Designing a minibinder for an aryl-sulfate sulfotransferase

The target is an aryl-sulfate sulfotransferase from Hyphomicrobiales, or possibly one domain of it: MKPEKRSITIAGHATSVSLEPVFWDVLKEMAAESGQTVPNLIRQLDAEARAASLSSTLRVAALRWVQNR

The starting binder has 77 residues: SRELREFLRSPEVNRFIRDAMRGNVKPEDFARAFLKRFRSNRRGAREAREVIRAYRRGEITAVTAVLLLLRILRALA

Folding the sequences together gives this model.
């Protein structure tokens, strides 16, 4: 399954995020659990990030969420 | 189960996640650690082997394989 690209605006800048489909599915579950949209969850995780790339930040968040549910 | 939660929080699983993010993971090793602990669950074992087959066929990335194996482990809880 190839990464899928989606566009999101962060701090007034259009940003492209590429993730494998199953990671998008997990982000959707994460957002639903906390009562927010996927774009808002991504903005939150980006603001908390210390990692180099947004896609990497989101993959780590998804892996940790599944690990700790 | 307690065993599942302990394994999921273990240094071993944390290492697989870290290695996956660095592009230095062998999903087969994660699957082996999985089966060592949960071999009696035949559905889980079959699903883990199918993930590894998909990875070896190039159908999914190594990081996707790790995520799918984690989801299988969690579903066993």
């Amino acid at each position: 399954m190839k990464p899928e690209k989606r566009s999101i605006t962060i701090a007034g800048h259009a940003t492209s995020v590429s993730l494998e489909p199953v990671f998008w599915d997990v982000l959707k579950e994460m957002a639903a659990e906390s009562g927010q949209t996927v774009p808002n969850l991504i903005r939150q995780l980006d603001a908390e990030a210390r990692a180099a790339s947004l896609s990497s930040t989101l993959r780590v968040a998804a892996l940790r969420w599944v690990q700790n549910r | 189960s307690r065993e599942l939660r302990e394994f999921l929080r273990s240094p071993e699983v944390n290492r697989f996640i870290r290695d996956a993010m660095r592009g230095n993971v062998k999903p087969e090793d994660f699957a082996r650690a999985f089966l060592k602990r949960f071999r009696s669950n035949r559905r889980g074992a079959r699903e883990a082997r199918e993930v590894i087959r998909a990875y070896r066929r190039g159908e999914i990335t190594a990081v996707t394989a790790v995520l799918l194996l984690l989801r299988i482990l969690r579903a066993l809880a």

The target site is mostly helical, with a hydrophobic patch (Val22, Phe23, Val26, Val60, Leu63, Val66) bordered by polar residues such as Glu20, Glu29, Arg64 and Gln67. The binder covers it mainly with helices 2 and 5. Every structure and binding effect described here is computed, not measured. Each mutant is compared with the baseline, the best design so far.

Mutant 1. What does L67Q do in binder helix 5? Prediction: it ranks far worse, and no reliable pose is found. In the baseline, binder Leu67 nestles among target Val22, Phe23, Val26, Leu63 and Val66. Glutamine is similar in size, but burying its polar amide among these hydrophobic side chains probably costs too much.

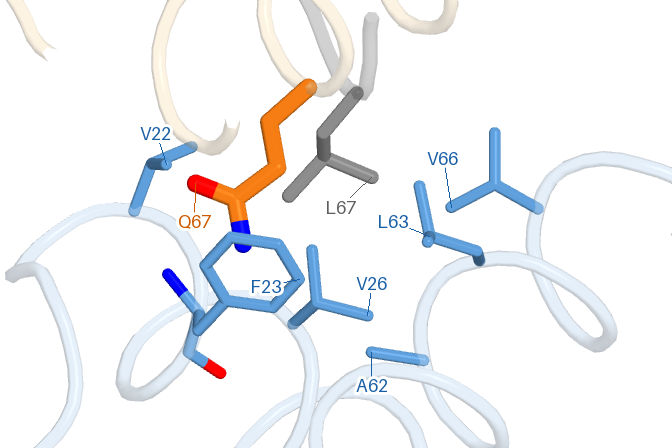
L67Q laid onto the baseline pose near target Val22, Phe23, Val26 and Leu63, with the old side chain gray, the new one orange and target residues blue. Dashes in these pictures mark polar contacts in a single prediction; a bond that most other predictions lack is treated as absent in the text.

Mutant 2. How does L8F/T64Q/L70F fare? Prediction: it underperforms badly in silico. Binder Leu8 in helix 1 hydrogen-bonds through its backbone to target Gln67, while Thr64 and Leu70 in helix 5 rest on target Val22 and Leu63, respectively. The larger replacements may crowd the interface, but the mutant cannot be placed confidently and no single cause stands out.

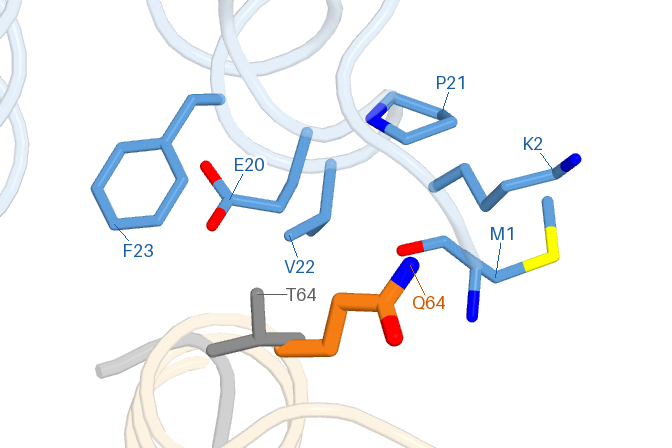
T64Q laid onto the baseline pose, with target Glu20, Pro21, Val22 and Phe23.

Mutant 3. What follows from T64I/L67F/L70P, all in helix 5? Prediction: predicted affinity falls steeply, leaving the pose uncertain. All three original residues lie against the target's hydrophobic patch, and their replacements are nonpolar too. However, proline may disrupt the helix, and phenylalanine may not fit the space that binder Leu67 fills.

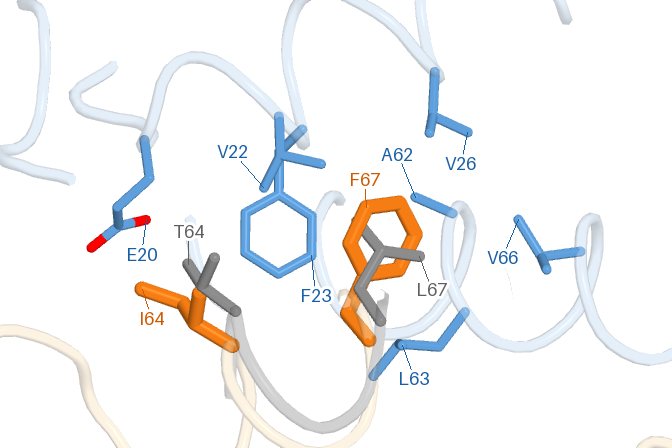
L67F and T64I, with target Val22, Phe23, Val26, Leu63 and Val66.

Mutant 4. Where does L8R/R18E/A33Q rank? Prediction: it ranks better and becomes the baseline. Binder Arg8 keeps the backbone hydrogen bond to target Gln67, and now also packs against that residue and bonds to its backbone. In helix 2, Arg18 has no lasting contact, whereas Glu18 forms a salt bridge with target Arg64. Position 33 in helix 3 has no steady partner either way. Binder Arg9 also gains contacts with target Asn68, and binder Arg74 pairs with target Glu29. The richer polar rim plausibly helps, though the credit cannot be divided.

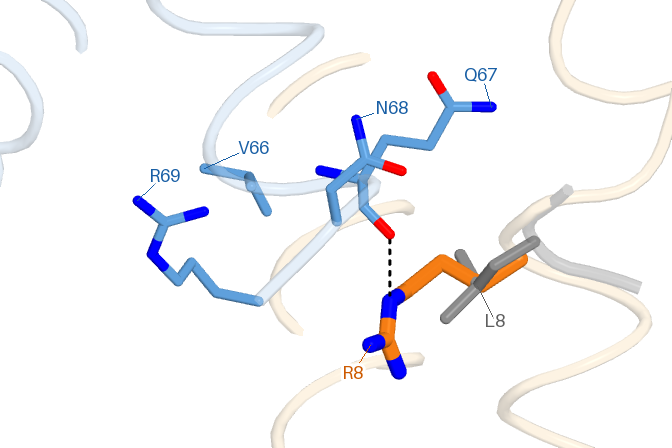
L8R, with target Val66, Gln67, Asn68 and Arg69.

Mutant 5. What is the effect of R8W/N14A/T61Y? Prediction: a large fall in predicted affinity, with no dependable pose. Tryptophan replaces the arginine that engages target Gln67, and alanine cannot make the side-chain hydrogen bonds of binder Asn14, in helix 2, to target Arg64 and Gln67. Tyrosine is much bulkier than binder Thr61, a loop residue bonded to target Glu20. Lost bonds, added bulk or both could be responsible.

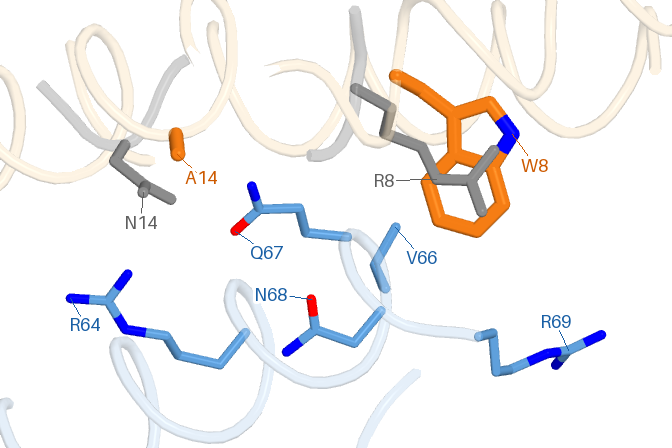
R8W and N14A, with target Arg64, Gln67 and Asn68.

Mutant 6. How does E18F/M21H/L70V/R74H compare? Prediction: it ranks far below the baseline and has no convincing placement. Binder Glu18 and Arg74 supply salt bridges to target Arg64 and Glu29, which the replacements are unlikely to keep. Binder Met21 in helix 2 stretches across target Ser56, Arg59, Val60 and Leu63, and binder Leu70 also meets Leu63. A polar histidine and a shorter valine may cover this surface poorly.

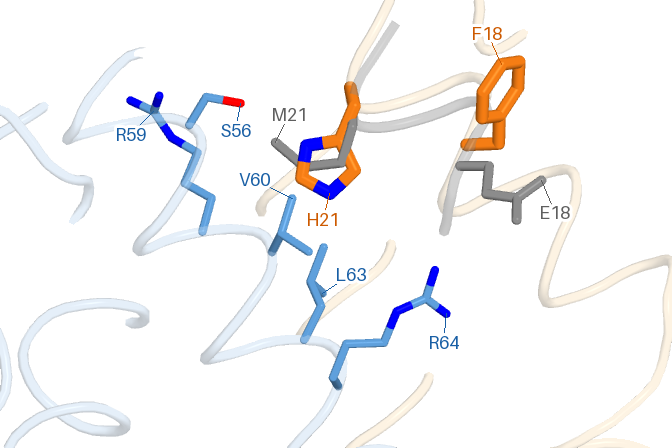
M21H and E18F, with target Ser56, Arg59, Val60, Leu63 and Arg64.

Mutant 7. What happens with R8Q/L67D/R74W? Prediction: it underperforms by a wide margin in silico, and its pose is unresolved. Aspartate puts a charge where binder Leu67 meets the hydrophobic patch, a likely penalty given L67Q. The binder also gives up the arginines that engage target Gln67 and Glu29 from positions 8 and 74, so the blame may be shared.

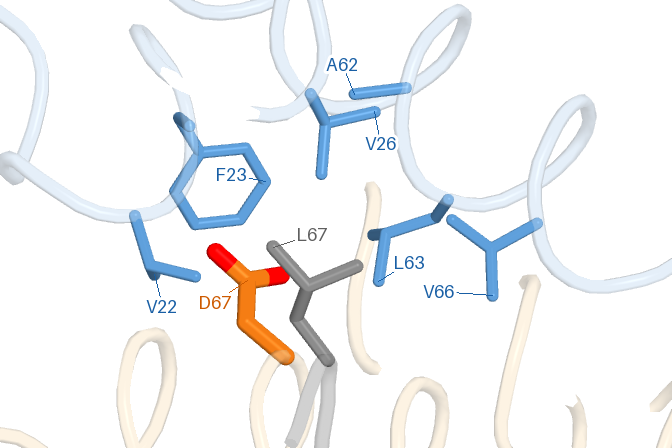
L67D laid onto the baseline pose, with target Val22, Phe23, Val26 and Leu63.

Mutant 8. What does T61D do in the loop before helix 5? Prediction: predicted affinity rises, and the mutation is carried forward. Binder Thr61 hydrogen-bonds to target Glu20, whereas Asp61 sets a like charge beside it. Binder Val63 also loses its packing against target Arg59. These contacts do not explain the gain.

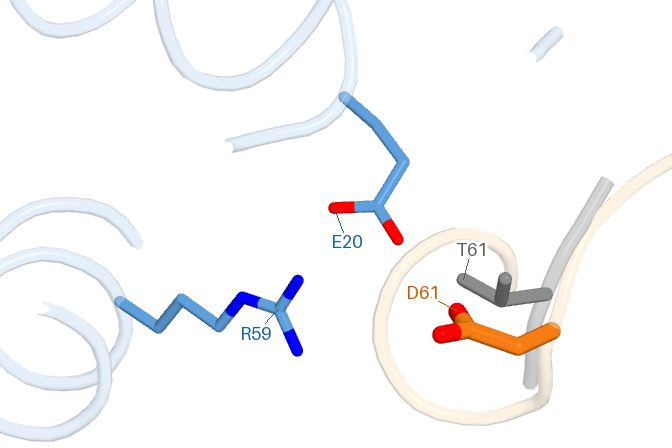
T61D, with target Glu20 and Arg59.

Mutant 9. How does the binder respond to N14S? Prediction: it ranks about the same, so the baseline stays. Like asparagine, binder Ser14 hydrogen-bonds to target Arg64 and Gln67, which suggests that either small polar side chain serves. Elsewhere, binder Val13 gains packing against target Gln67, while binder Leu70 loses touch with target Leu63.

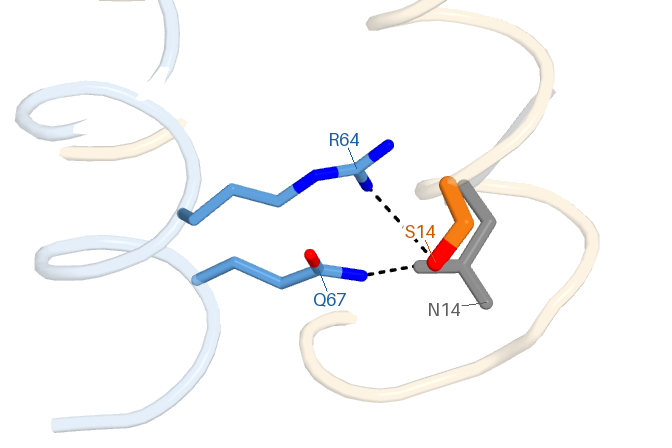
N14S, with target Arg64 and Gln67.

Mutant 10. What comes of E18D/M21V/V66I? Prediction: it underperforms in silico. Binder Asp18 preserves the salt bridge to target Arg64, and binder position 66 in helix 5 only grazes target Leu63 with either side chain. Binder Val21 reaches just target Val60, losing methionine's contacts with Ser56, Arg59 and Leu63. That shorter reach is a plausible cause, although it is not tested alone and binder Val63 regains target Arg59.

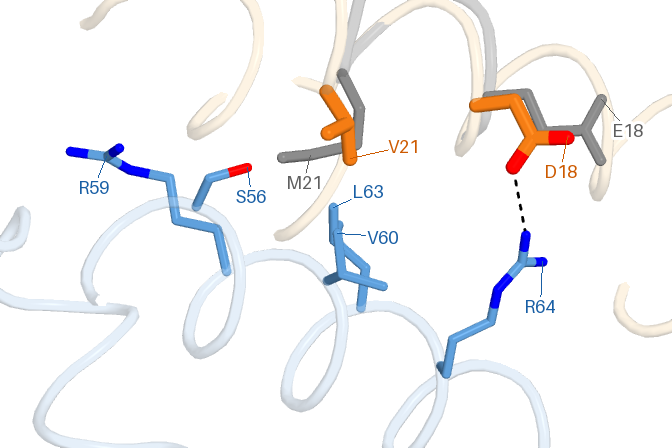
M21V and E18D, with target Ser56, Arg59, Val60, Leu63 and Arg64.

Mutant 11. How does N14S/F16Y/V25D/E47K fare? Prediction: it outperforms the baseline in silico, and all four mutations are kept. Binder Ser14 again bonds to target Arg64 and Gln67. Binder positions 16 (helix 2), 25 (a loop) and 47 (helix 4) have no persistent target contact before or after. Binder Ser10 gains a backbone hydrogen bond to target Gln67, and binder Leu70 now leans on the same residue. Since N14S alone is neutral, the other mutations may contribute indirectly, perhaps by adjusting how the binder sits.

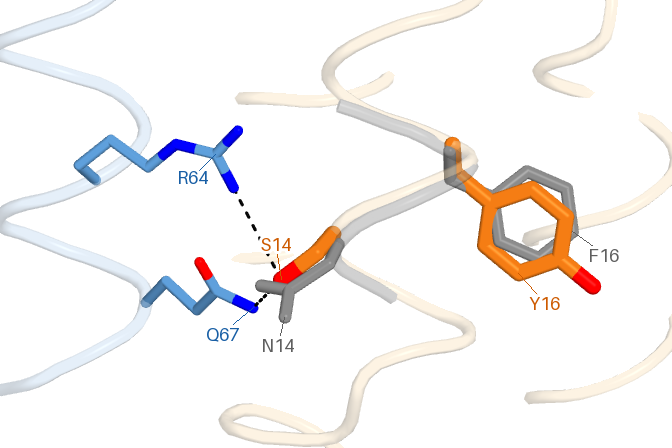
N14S and F16Y, with target Arg64 and Gln67.

Mutant 12. What is the effect of E18N? Prediction: predicted affinity is essentially unchanged, and the baseline keeps Glu18. Binder Asn18 loses the salt bridge to target Arg64 and finds no steady partner. The bridge therefore seems to add little here, as often happens when water competes for a charged pair.

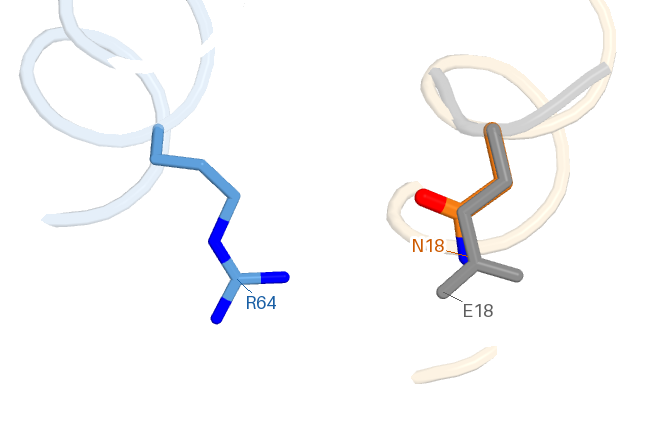
E18N, with target Arg64.

Mutant 13. Where does E18R/V63T/V66D/L70F rank? Prediction: far worse, with no trustworthy pose. In the baseline, binder Val63 touches target Phe23, and binder Val66 and Leu70 both touch target Leu63. Threonine and aspartate bring polarity to this nonpolar surface, phenylalanine adds bulk, and binder Arg18 could repel target Arg64. Any of these may contribute.

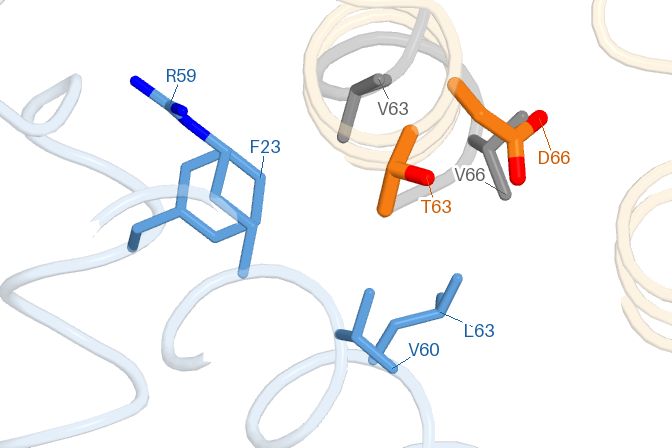
V63T and V66D, with target Phe23, Arg59, Val60 and Leu63.

Mutant 14. What happens with R9Y/I17L/E18W/L70E? Prediction: predicted affinity drops sharply, and the binder's placement is unclear. The mutations alter binder Arg9, bonded to the backbone of target Asn68; binder Ile17, packed against target Leu63 and Gln67; and binder Glu18, paired with target Arg64. Glutamate also puts a charge where binder Leu70 meets target Leu63, Val66 and Gln67. That looks costly, but its effect cannot be separated from the others.

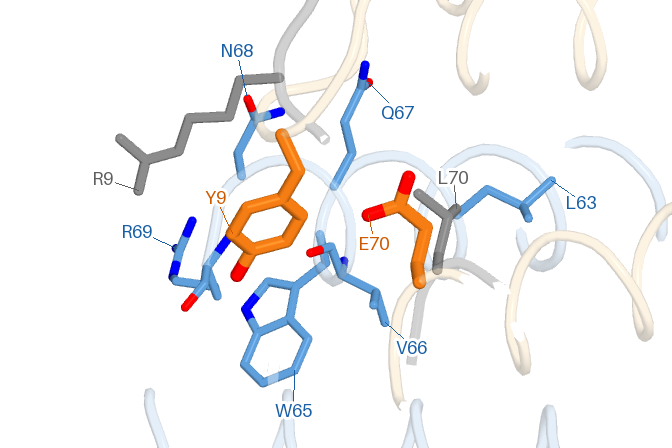
R9Y and L70E laid onto the baseline pose, with target Leu63, Val66, Gln67 and Asn68.

Mutant 15. How does E18Y/L68H/L70F/R74K compare? Prediction: it underperforms heavily in silico, and no clear pose emerges. Binder Leu68 in helix 5 covers target Met1 and Val22, where histidine may be too polar, and binder Phe70 may crowd target Leu63. Binder Lys74 keeps the charge, but perhaps not the geometry, of the bridge to target Glu29. Tyrosine removes the charge at position 18, though E18N suggests that this alone matters little.

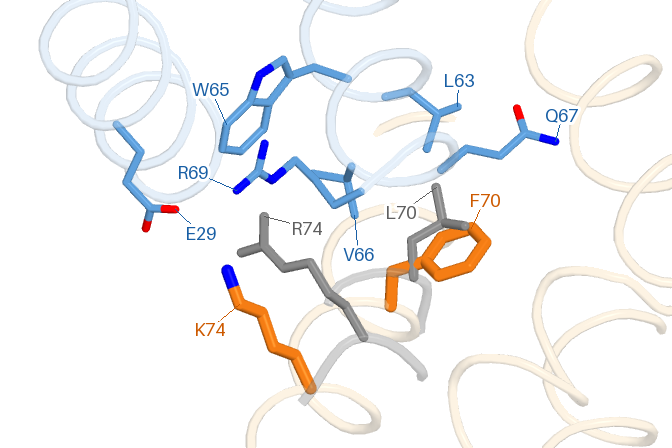
L70F and R74K, with target Glu29, Leu63, Val66, Gln67 and Arg69.

Mutant 16. What follows from L67I/L68K/L70V? Prediction: it ranks far worse. Binder Ile67 gains target Ala62 but loses Val26 and Val66. Binder Lys68 loses target Met1 and only brushes Val22, while binder Val70 no longer reaches target Leu63. Binder Ser10 also loses its bond to target Gln67, and binder Met21 parts from target Ser56 and Arg59. Together, the three leucines appear to fit the patch better than two beta-branched residues and a lysine.

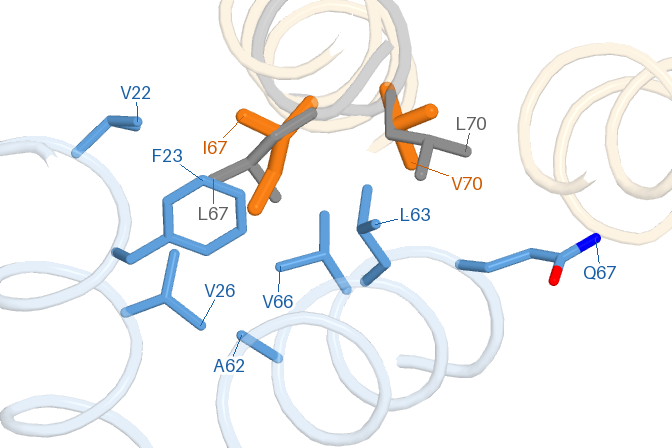
L67I and L70V, with target Val22, Phe23, Val26, Ala62, Leu63 and Val66.

The best design is mutant 11, which carries L8R/N14S/F16Y/R18E/V25D/A33Q/E47K/T61D relative to the start. It ranks far better than the starting binder, and its interface is predicted with confidence.

Its sequence is: SRELREFRRSPEVSRYIEDAMRGNDKPEDFARQFLKRFRSNRRGARKAREVIRAYRRGEIDAVTAVLLLLRILRALA

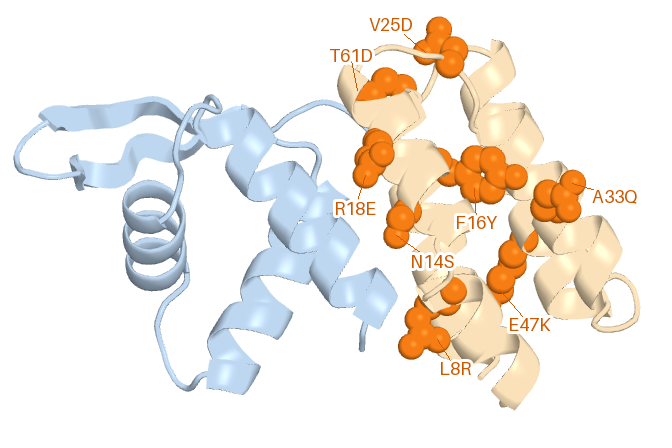
The final complex, with the target pale blue, the binder pale orange and side chains that differ from the start as orange spheres.

The predictions favor a hydrophobic face on binder helix 5, laid over target Val22, Phe23, Val26, Leu63 and Val66. The evidence is clearest for binder Leu67, where a polar replacement alone is enough for a large loss. Binder Val63, Val66, Leu68 and Leu70 extend this face, joined by Ile17 and the long Met21 from helix 2, although these positions are changed only in combinations.

Around that core, the predictions favor polar partners: binder Arg8 and Arg9 for target Gln67 and Asn68, serine or asparagine at binder position 14 for target Arg64 and Gln67, and binder Arg71 and Arg74 for target Glu29. The salt bridge from binder Glu18 appears optional, and aspartate is preferred to threonine at binder position 61 for reasons the contacts do not reveal. The changes to avoid, on these predictions, are those that bring charge or polarity into the hydrophobic face, and combinations that shorten its side chains or swap its leucines for aromatic residues or proline.